# Mutating a nanobody against a fungal N-terminal domain-containing protein

The target is a fungal N-terminal domain-containing protein from Herpotrichiellaceae, possibly just one domain of it.

Target sequence: MDLLLREEAGRAQDISEILNAVRNNDLDHEQDITLAITGLNGLSWALRELNRQIDAVNGRLRKTFANDLKLLQHSVAFTLQDVWTILGRLPRVAIAADYQDAWKELVRYCTNMGKQTLDMRLKTYELFACSLCKVLQR

Starting nanobody, numbered sequentially like the target: EVQLQASGGGLVQPGGSLRLSCAASGINFRLSVFSWYRQAPGKQREVVATIRINGETEYQDSVEGRFTISRDMAKNTVYLQMNSLKPEDTAVYFCNAEDISSPGEDYWGQGTQVTVSS

Predicted starting complex, target first:
């Protein structure tokens, strides 16, 4: 059982719910925020599916698979933790400007980290997770 | 100041039921993830149930079907309904919150003892 995949899938899902509130308060960026929400939900699903398939394996995982799994897990964990931290700057009683600032900081984070949008980075992780599922399916 | 006040523990016979409560203050309740953990003597603390921001729930395999986590947004309170209790459920139960507006911080309630014995 790989509790880290389950934990990160849950965190992706939680972030997507927070971004719903951001989207409701930043209509100028509604389409871009929707892409990020869709990406988080797709990643969450893919991580849960991968975890389910790993749990079903009897015996040892191949070394190359285990190395790829660790790379995916660490990459997802770092990205989601950074996103969580940025969104955590929201005050307990937030106004529209607070949500708009949070989105702006997320865009800046992604631009600084590789000039990708958040949804493109999340899609890369989703596709990586799906490719690992295919390896387990034969 | 963040406060998580857990209550509702006690002594109960096998097959019995208890409802734990965790009243939360000082956090963004709507944008928090809540979990119940338990710790039996000499064992590591383990997650029992989680309720996510969107209200979806997750359970440890050994309690699924017997335990139900829920929350009341109006009372800022999280519950754990424990049915069909077994001696192996004996532990100190803790509520935990991860509040999005306080990044990098987990908050823990004080434990409440649940003892399942004849």
């Amino acid at each position: 059982m790989d509790l880290l995949l389950r934990e990160e899938a849950g965190r992706a899902q939680d972030i997507s719910e927070i971004l719903n509130a951001v989207r409701n308060n930043d209509l100028d960026h509604e389409q871009d925020i929707t892409l990020a929400i869709t990406g988080l939900n797709g990643l969450s699903w893919a991580l849960r599916e991968l975890n389910r398939q790993i749990d079903a394996v009897n015996g040892r995982l191949r070394k190359t698979f285990a190395n790829d799994l660790k790379l995916l897990q660490h990459s997802v964990a770092f990205t989601l933790q950074d996103v969580w931290t940025i969104l955590g700057r929201l005050p307990r009683v937030a106004i529209a400007a607070d949500y708009q600032d949070a989105w702006k900081e997320l865009v800046r984070y992604c631009t600084n980290m590789g000039k990708q949008t958040l949804d493109m980075r999340l899609k890369t992780y989703e596709l990586f997770a799906c490719s690992l599922c295919k390896v387990l399916q034969r | 100041e963040v406060q998580l006040q857990a209550s509702g523990g006690g002594l109960v016979q096998p097959g019995g039921s208890l409802r734990l409560s965790c009243a939360a203050s000082g956090i963004n309740f709507r944008l928090s993830v809540f979990s119940w953990y338990r710790q039996a003597p000499g064992k590591q603390r383990e997650v029992v149930a989680t309720i996510r921001i969107n209200g979806e729930t997750e359970y440890q395999d050994s309690v699924e079907g017997r335990f139900t986590i829920s929350r009341d947004m109006a009372k800022n309170t999280v519950y754990l309904q424990m049915n069909s209790l077994k001696p192996e459920d004996t532990a100190v139960y803790f509520c935990n919150a991860e509040d999005i507006s306080s990044p990098g911080e987990d908050y823990w309630g004080q434990g409440t003892q649940v003892t399942v014995s004849s």

All structures and binding effects here are computed estimates that only experiments could confirm.

## The CDR1 and CDR2 loops

The first candidate carried Leu31Phe in CDR1 and Asn54Ser in CDR2. Binder Leu31 had grazed target Ile18, while Asn54 had hydrogen-bonded to target Gln13 and rested against Glu17. The pair was predicted to strengthen binding and became the baseline.

Phe31 settled against Ile18, and Ser54 contacted Gln13 and made a backbone hydrogen bond with target Asp14. Nearby, binder Arg52 gained a salt bridge to target Glu7, and binder Glu56 replaced Glu58 as the partner of target Arg48. Better hydrophobic coverage and a closer CDR2 fit could both have contributed.

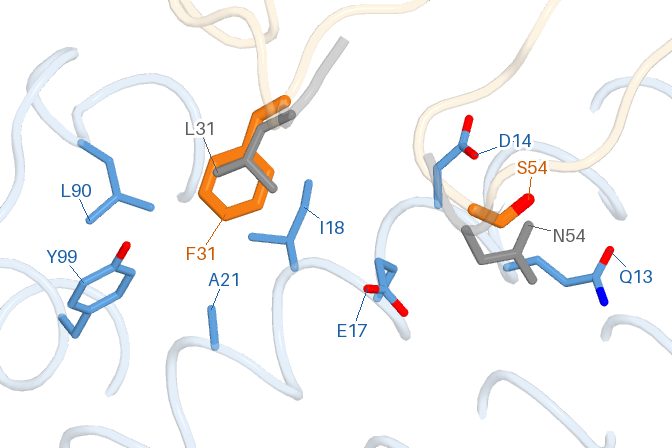
Asn54Ser and Leu31Phe near target Gln13, Asp14 and Ile18, with old side chains gray, new ones orange and target residues blue. The close-ups each come from a single predicted structure, whose polar contacts are dashed; the description keeps to bonds found in a majority of the models.

The next candidate combined Asn28Thr, Phe31Leu, Ser54Gly and Ser101Lys. Positions 31 and 54 held their new contacts, Asn28 lay against target Arg92, and Ser101 brushed target Gly88 and Arg92. Of the two designs, the baseline was the better predicted binder by far. The variant could not be placed reliably on the target, so contacts offered no explanation.

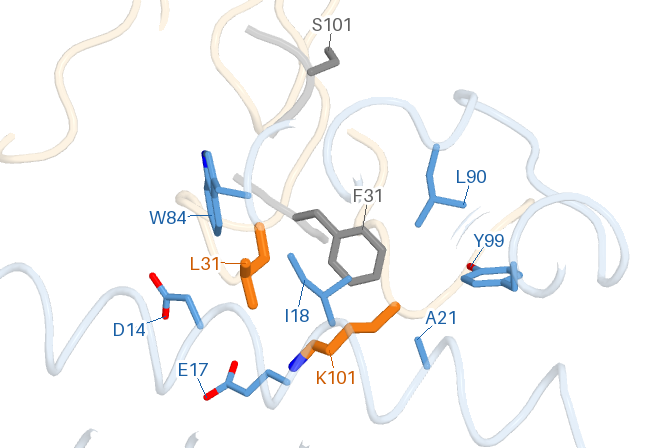
Phe31Leu and Ser101Lys, shown with target Ile18, Ala21 and Trp84.

## Around target Arg92

Asp99Glu and Pro103Arg changed CDR3, where Asp99 had formed a salt bridge with target Arg92 and Pro103 had skimmed target Gln81, Trp84 and Thr85. This variant was a stronger predicted binder and became the baseline.

Glu99 kept the salt bridge and also lay against Arg92, perhaps thanks to its extra methylene. Arg103 found no lasting partner, while binder Arg30 gained a salt bridge to target Glu17. The contacts pointed toward Glu99, though neither mutation was tested alone.

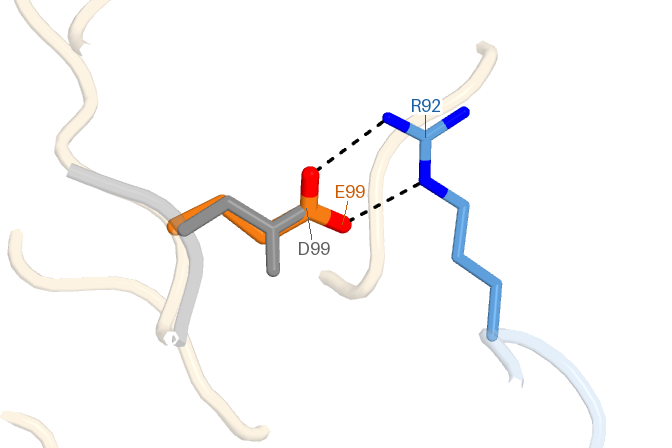
Asp99Glu beside target Arg92.

Asn28Ile and Phe31Trp then altered the residues resting on target Arg92 and Ile18, respectively. Together they lowered predicted affinity, and the baseline stayed.

Ile28 still met Arg92, and Trp31 reached target Ala21 as well as Ile18, but binder Arg30 lost its bridge to target Glu17. The bulky indole may have disturbed the loop despite touching more of the target.

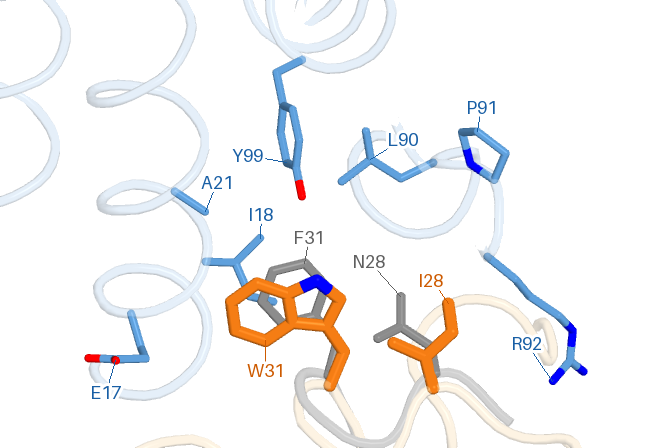
Phe31Trp and Asn28Ile with target Ile18, Ala21 and Arg92.

The following candidate carried Gly26Met, Arg30Ser, Glu56Lys and Glu99Arg. Gly26 had made a backbone hydrogen bond with target Arg92, and the other three had formed salt bridges with target Glu17, Arg48 and Arg92, respectively. With these mutations, the nanobody was expected to bind much worse, and they were dropped.

Met26 only brushed Arg92, Ser30 lost steady contact, Lys56 put a positive charge beside Arg48, and Arg99 merely grazed target Trp84. Reversing charges that had complemented the target's arginines was a likely cause.

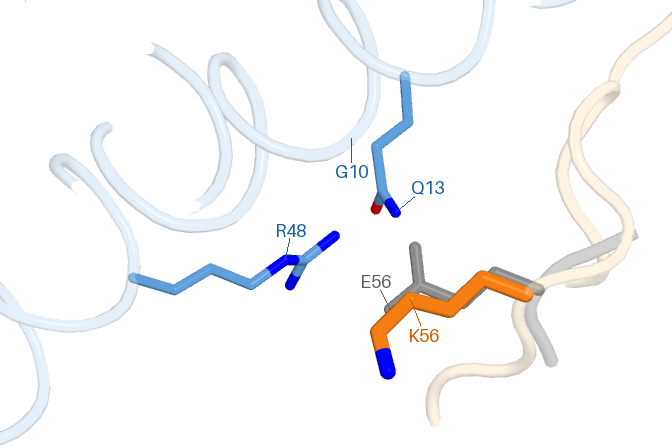
Glu56Lys near target Gln13 and Arg48.

## The helix bearing target Asp14 and Ile18

Phe31Tyr, made alone, added a hydroxyl to the ring lying against target Ile18. Its predicted effect was to weaken binding greatly, so Phe31 stayed.

Tyr31 still contacted Ile18, and the contacts did not explain the drop. Possibly the hydroxyl was crowded, or was shielded from water without finding a hydrogen-bond partner.

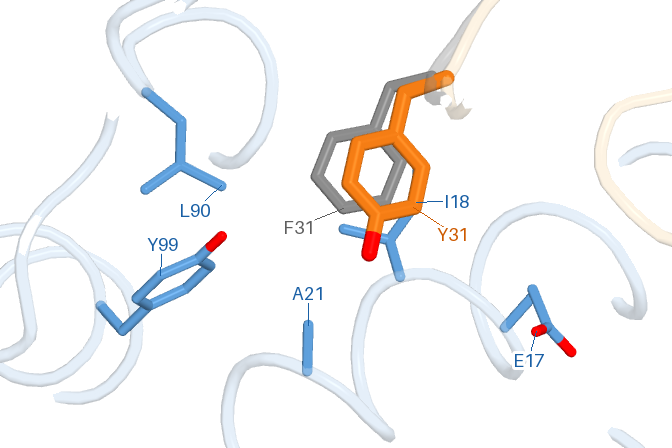
Phe31Tyr with target Glu17, Ile18 and Ala21.

Gly26Leu came with Arg52Ser. Gly26 had supplied its backbone bond to target Arg92, while Arg52 had bridged to target Glu7 and Asp14 and rested against Gly10. Between this variant and the baseline, the prediction strongly favored the baseline.

No dependable bound arrangement emerged. Serine has neither the reach nor the charge to engage those acids as arginine did, though Leu26 may also have hurt.

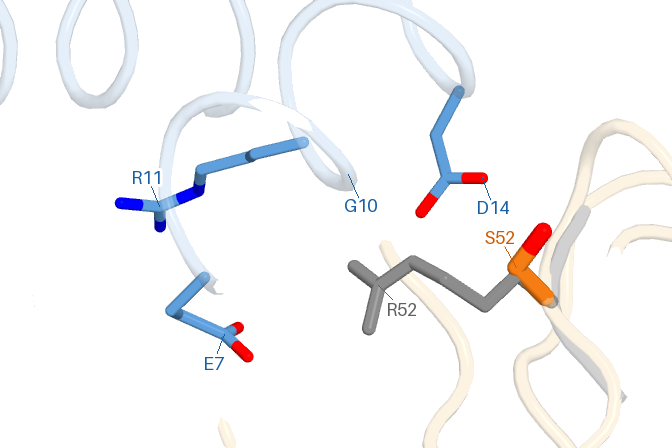
Arg52Ser near target Glu7 and Asp14, with the variant overlaid on the baseline's pose.

Next came Arg30Gln, Ser54Asn, Ile100Val and Ser102Tyr. Arg30 had paired with target Glu17, and Ser54 had met target Gln13 and Asp14. Ile100 had nestled among target Ile18, Trp84, Leu87 and Gly88, while Ser102 had grazed Thr85. The variant was a much weaker predicted binder and was set aside.

Gln30 had no stable partner, and Asn54 leaned on Glu17 without the backbone bond to Asp14. The shorter Val100 no longer reached Gly88, which Tyr102 only brushed. These losses may have added up.

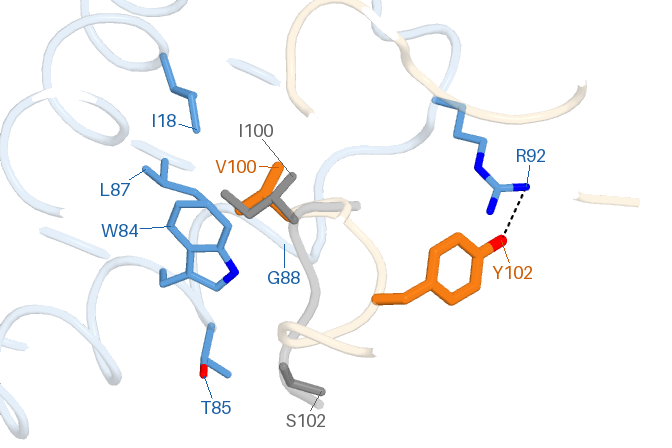
Ile100Val and Ser102Tyr with target Ile18, Trp84, Thr85 and Gly88.

Arg30Leu and Phe31Val replaced the neighbors that engaged target Glu17 and Ile18. They sharply lowered predicted affinity and were not kept.

The variant's placement was too uncertain to read contacts from. Leucine cannot form a salt bridge, and valine may have been too short to cover Ile18.

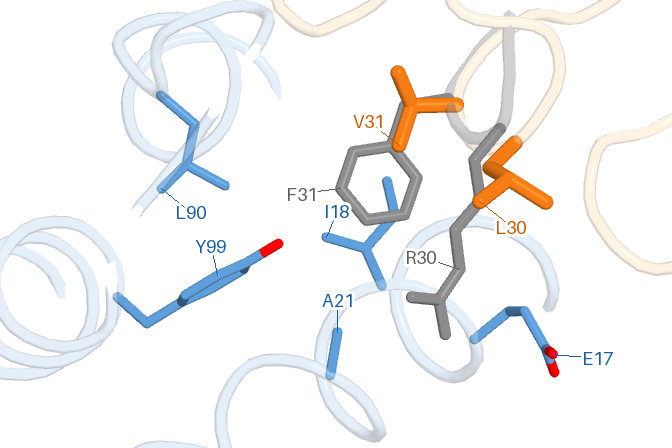
Phe31Val and Arg30Leu with target Glu17, Ile18 and Ala21.

Another candidate joined Gly26Arg, Asn28Tyr, Phe31Ile and Ser54Gln. The first two positions had contacted target Arg92, Phe31 had covered target Ile18, and Ser54 had sat by target Gln13 and Asp14. So mutated, the nanobody was expected to bind far worse, leaving the baseline unchanged.

Again there was no trustworthy model of the complex. Repulsion between binder Arg26 and target Arg92 was one possibility, alongside the loss of the Phe31 ring.

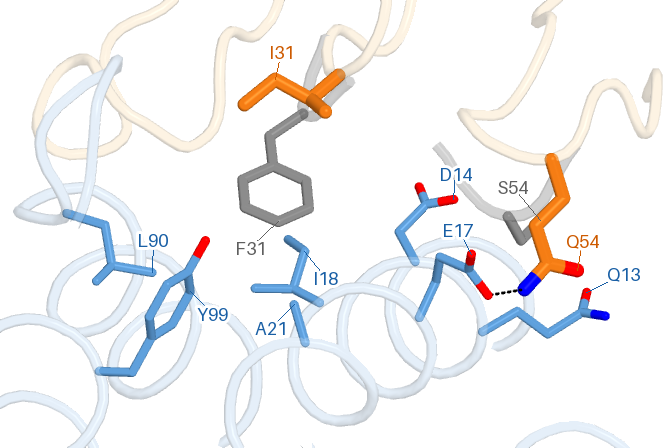
Ser54Gln and Phe31Ile with target Gln13, Asp14 and Ile18.

Phe31Leu and Ser54Asn restored the starting residues at the positions facing target Ile18, Gln13 and Asp14. The reversion was predicted to weaken binding greatly and was discarded.

Leu31 hardly reached Ile18, and Asn54 shifted to target Glu17. Binder Arg30 and Arg52 lost their bridges to target Glu17 and Glu7, and binder Ile53 left target Trp84. Polar contacts gained elsewhere apparently did not compensate, suggesting that Phe31 and Ser54, as a pair, helped seat the surrounding residues.

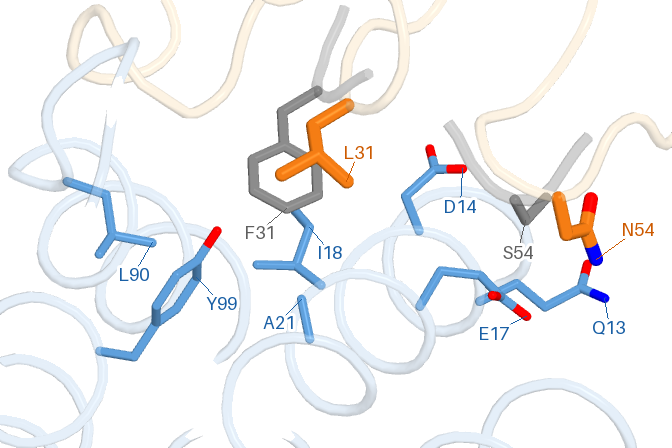
Ser54Asn and Phe31Leu with target Gln13, Asp14, Glu17 and Ile18.

Phe31Trp then returned with Val33Pro, Glu56Gly and Arg103Pro. Phe31 had covered target Ile18, Val33 had grazed target Asp14, Glu56 had paired with target Arg48, and Arg103 had lacked a steady contact. The baseline was by far the better predicted binder of the two.

The variant sat differently on the target. Trp31 met Ile18 and Ala21, Pro33 met Asp14 and Trp84, and Pro103 met Thr85 and Gly88. Binder Glu98 gained a salt bridge to target Arg11, but those to target Glu7, Glu17 and Arg48 disappeared, which probably outweighed the gains.

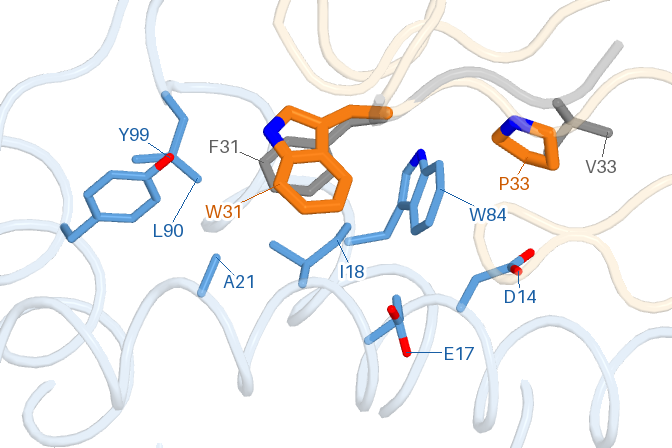
Phe31Trp and Val33Pro with target Asp14, Ile18, Ala21 and Trp84.

Ile53Trp was paired with Ser102Leu. Ile53 had made a backbone hydrogen bond with target Asp14 and fitted among Asp14, Glu17, Ile18 and Trp84, whereas Ser102 had only skimmed target Thr85. This variant was a far weaker predicted binder and was dropped.

Its binding position could not be established. Tryptophan was plausibly too large for the enclosed site at 53, though it was not tested separately.

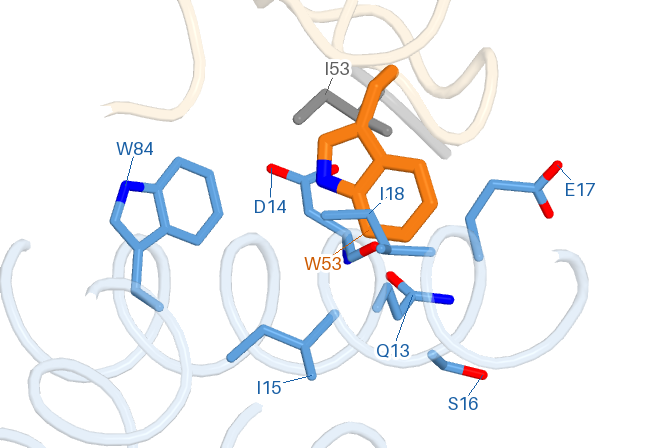
Ile53Trp near target Asp14, Ile18 and Trp84, with the variant overlaid on the baseline's pose.

## CDR3 and the target's Trp84 to Arg92 stretch

Ile100Asn, made alone, put a polar amide where isoleucine had contacted target Ile18, Trp84, Leu87 and Gly88. It raised predicted affinity and became the baseline.

Asn100 stayed against Ile18 and Trp84 and hydrogen-bonded to the target backbone at Trp84 and Gly88. Backbone groups near the end of a helix often lack partners, so a site that looks hydrophobic can reward an amide. The gain came despite the loss of the Leu87 contact and of binder Arg30's bridge to target Glu17.

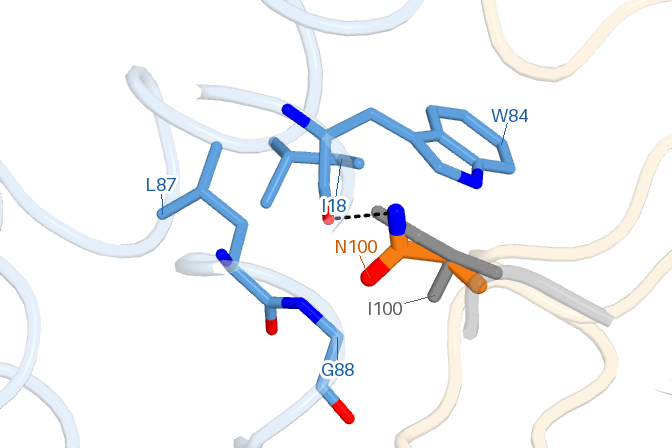
Ile100Asn with target Ile18, Trp84, Leu87 and Gly88.

Gly26Phe and Asn28Ala changed the CDR1 residues that respectively hydrogen-bonded to and leaned on target Arg92. With both in place, the nanobody was expected to bind worse, so neither was kept.

Ala28 retained its contact, but Phe26 lost the backbone bond and only brushed Arg92. Glycine may allow a backbone shape that larger residues resist.

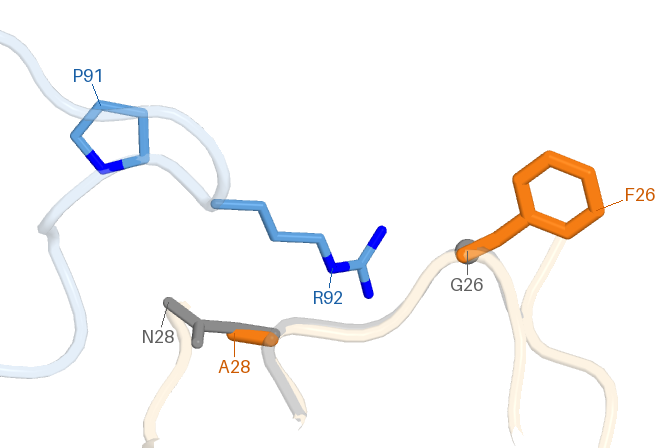
Asn28Ala and Gly26Phe beside target Pro91 and Arg92.

Asn28Ile was then combined with Val33Ile, Ser101Arg and Arg103Pro. Asn28 had rested on target Arg92, Val33 and Ser101 had grazed target Asp14 and Gly88, respectively, and Arg103 had held a like charge near Arg92. The set was predicted to strengthen binding and was carried forward.

Ile28 and Arg101 both lay against Arg92, Ile33 brushed Asp14 and target Trp84, and Pro103 made no steady contact. Binder Arg30 gained a hydrogen bond to target Tyr99, while binder Ser102 bonded to the backbone of target Thr85 and settled against Gly88. These gains may have offset Arg101's own like charge near Arg92, but no single mutation could be credited.

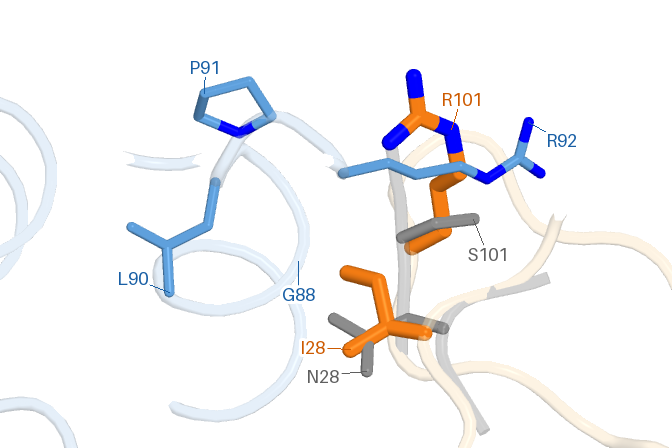
Ser101Arg and Asn28Ile with target Gly88, Pro91 and Arg92.

## The whole interface

That candidate was the best overall, with a confidently modelled interface and far better predicted binding than the start. It carried Asn28Ile, Leu31Phe, Val33Ile, Asn54Ser, Asp99Glu, Ile100Asn and Ser101Arg.

Final sequence: EVQLQASGGGLVQPGGSLRLSCAASGIIFRFSIFSWYRQAPGKQREVVATIRISGETEYQDSVEGRFTISRDMAKNTVYLQMNSLKPEDTAVYFCNAEENRSPGEDYWGQGTQVTVSS

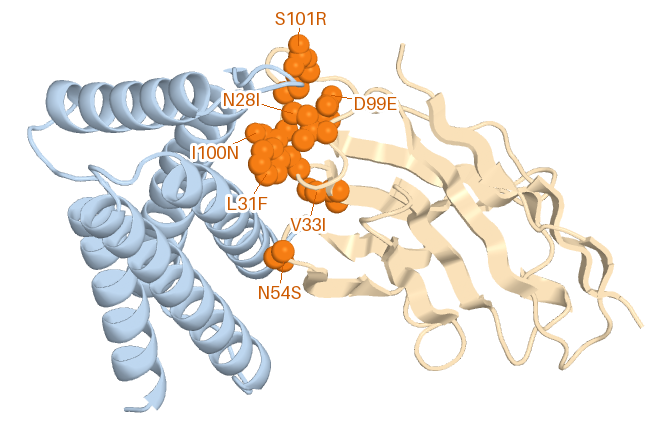
The final complex, with the target pale blue, the binder pale orange and side chains that differ from the start as orange spheres.

The predictions favored phenylalanine at binder position 31 over target Ile18 and Ala21, and asparagine at 100 to bond with the target backbone at Trp84 and Gly88. Single mutations supported both choices.

Evidence from combined mutations favored a CDR2 with Arg52 facing target Glu7 and Asp14, a compact hydrophobic Ile53, a small Ser54, and an acidic Glu56 facing target Arg48. Target Arg92 was best served by binder Gly26's backbone and an acidic Glu99, with Ile28 and Arg101 alongside and a hydrogen bond from Tyr107.

The predictions disfavored tyrosine at 31 most directly. Less certainly, they argued against tryptophan or aliphatic residues there, bulk at 53, replacing Gly26 or Arg52, and positive charges at 56 and 99.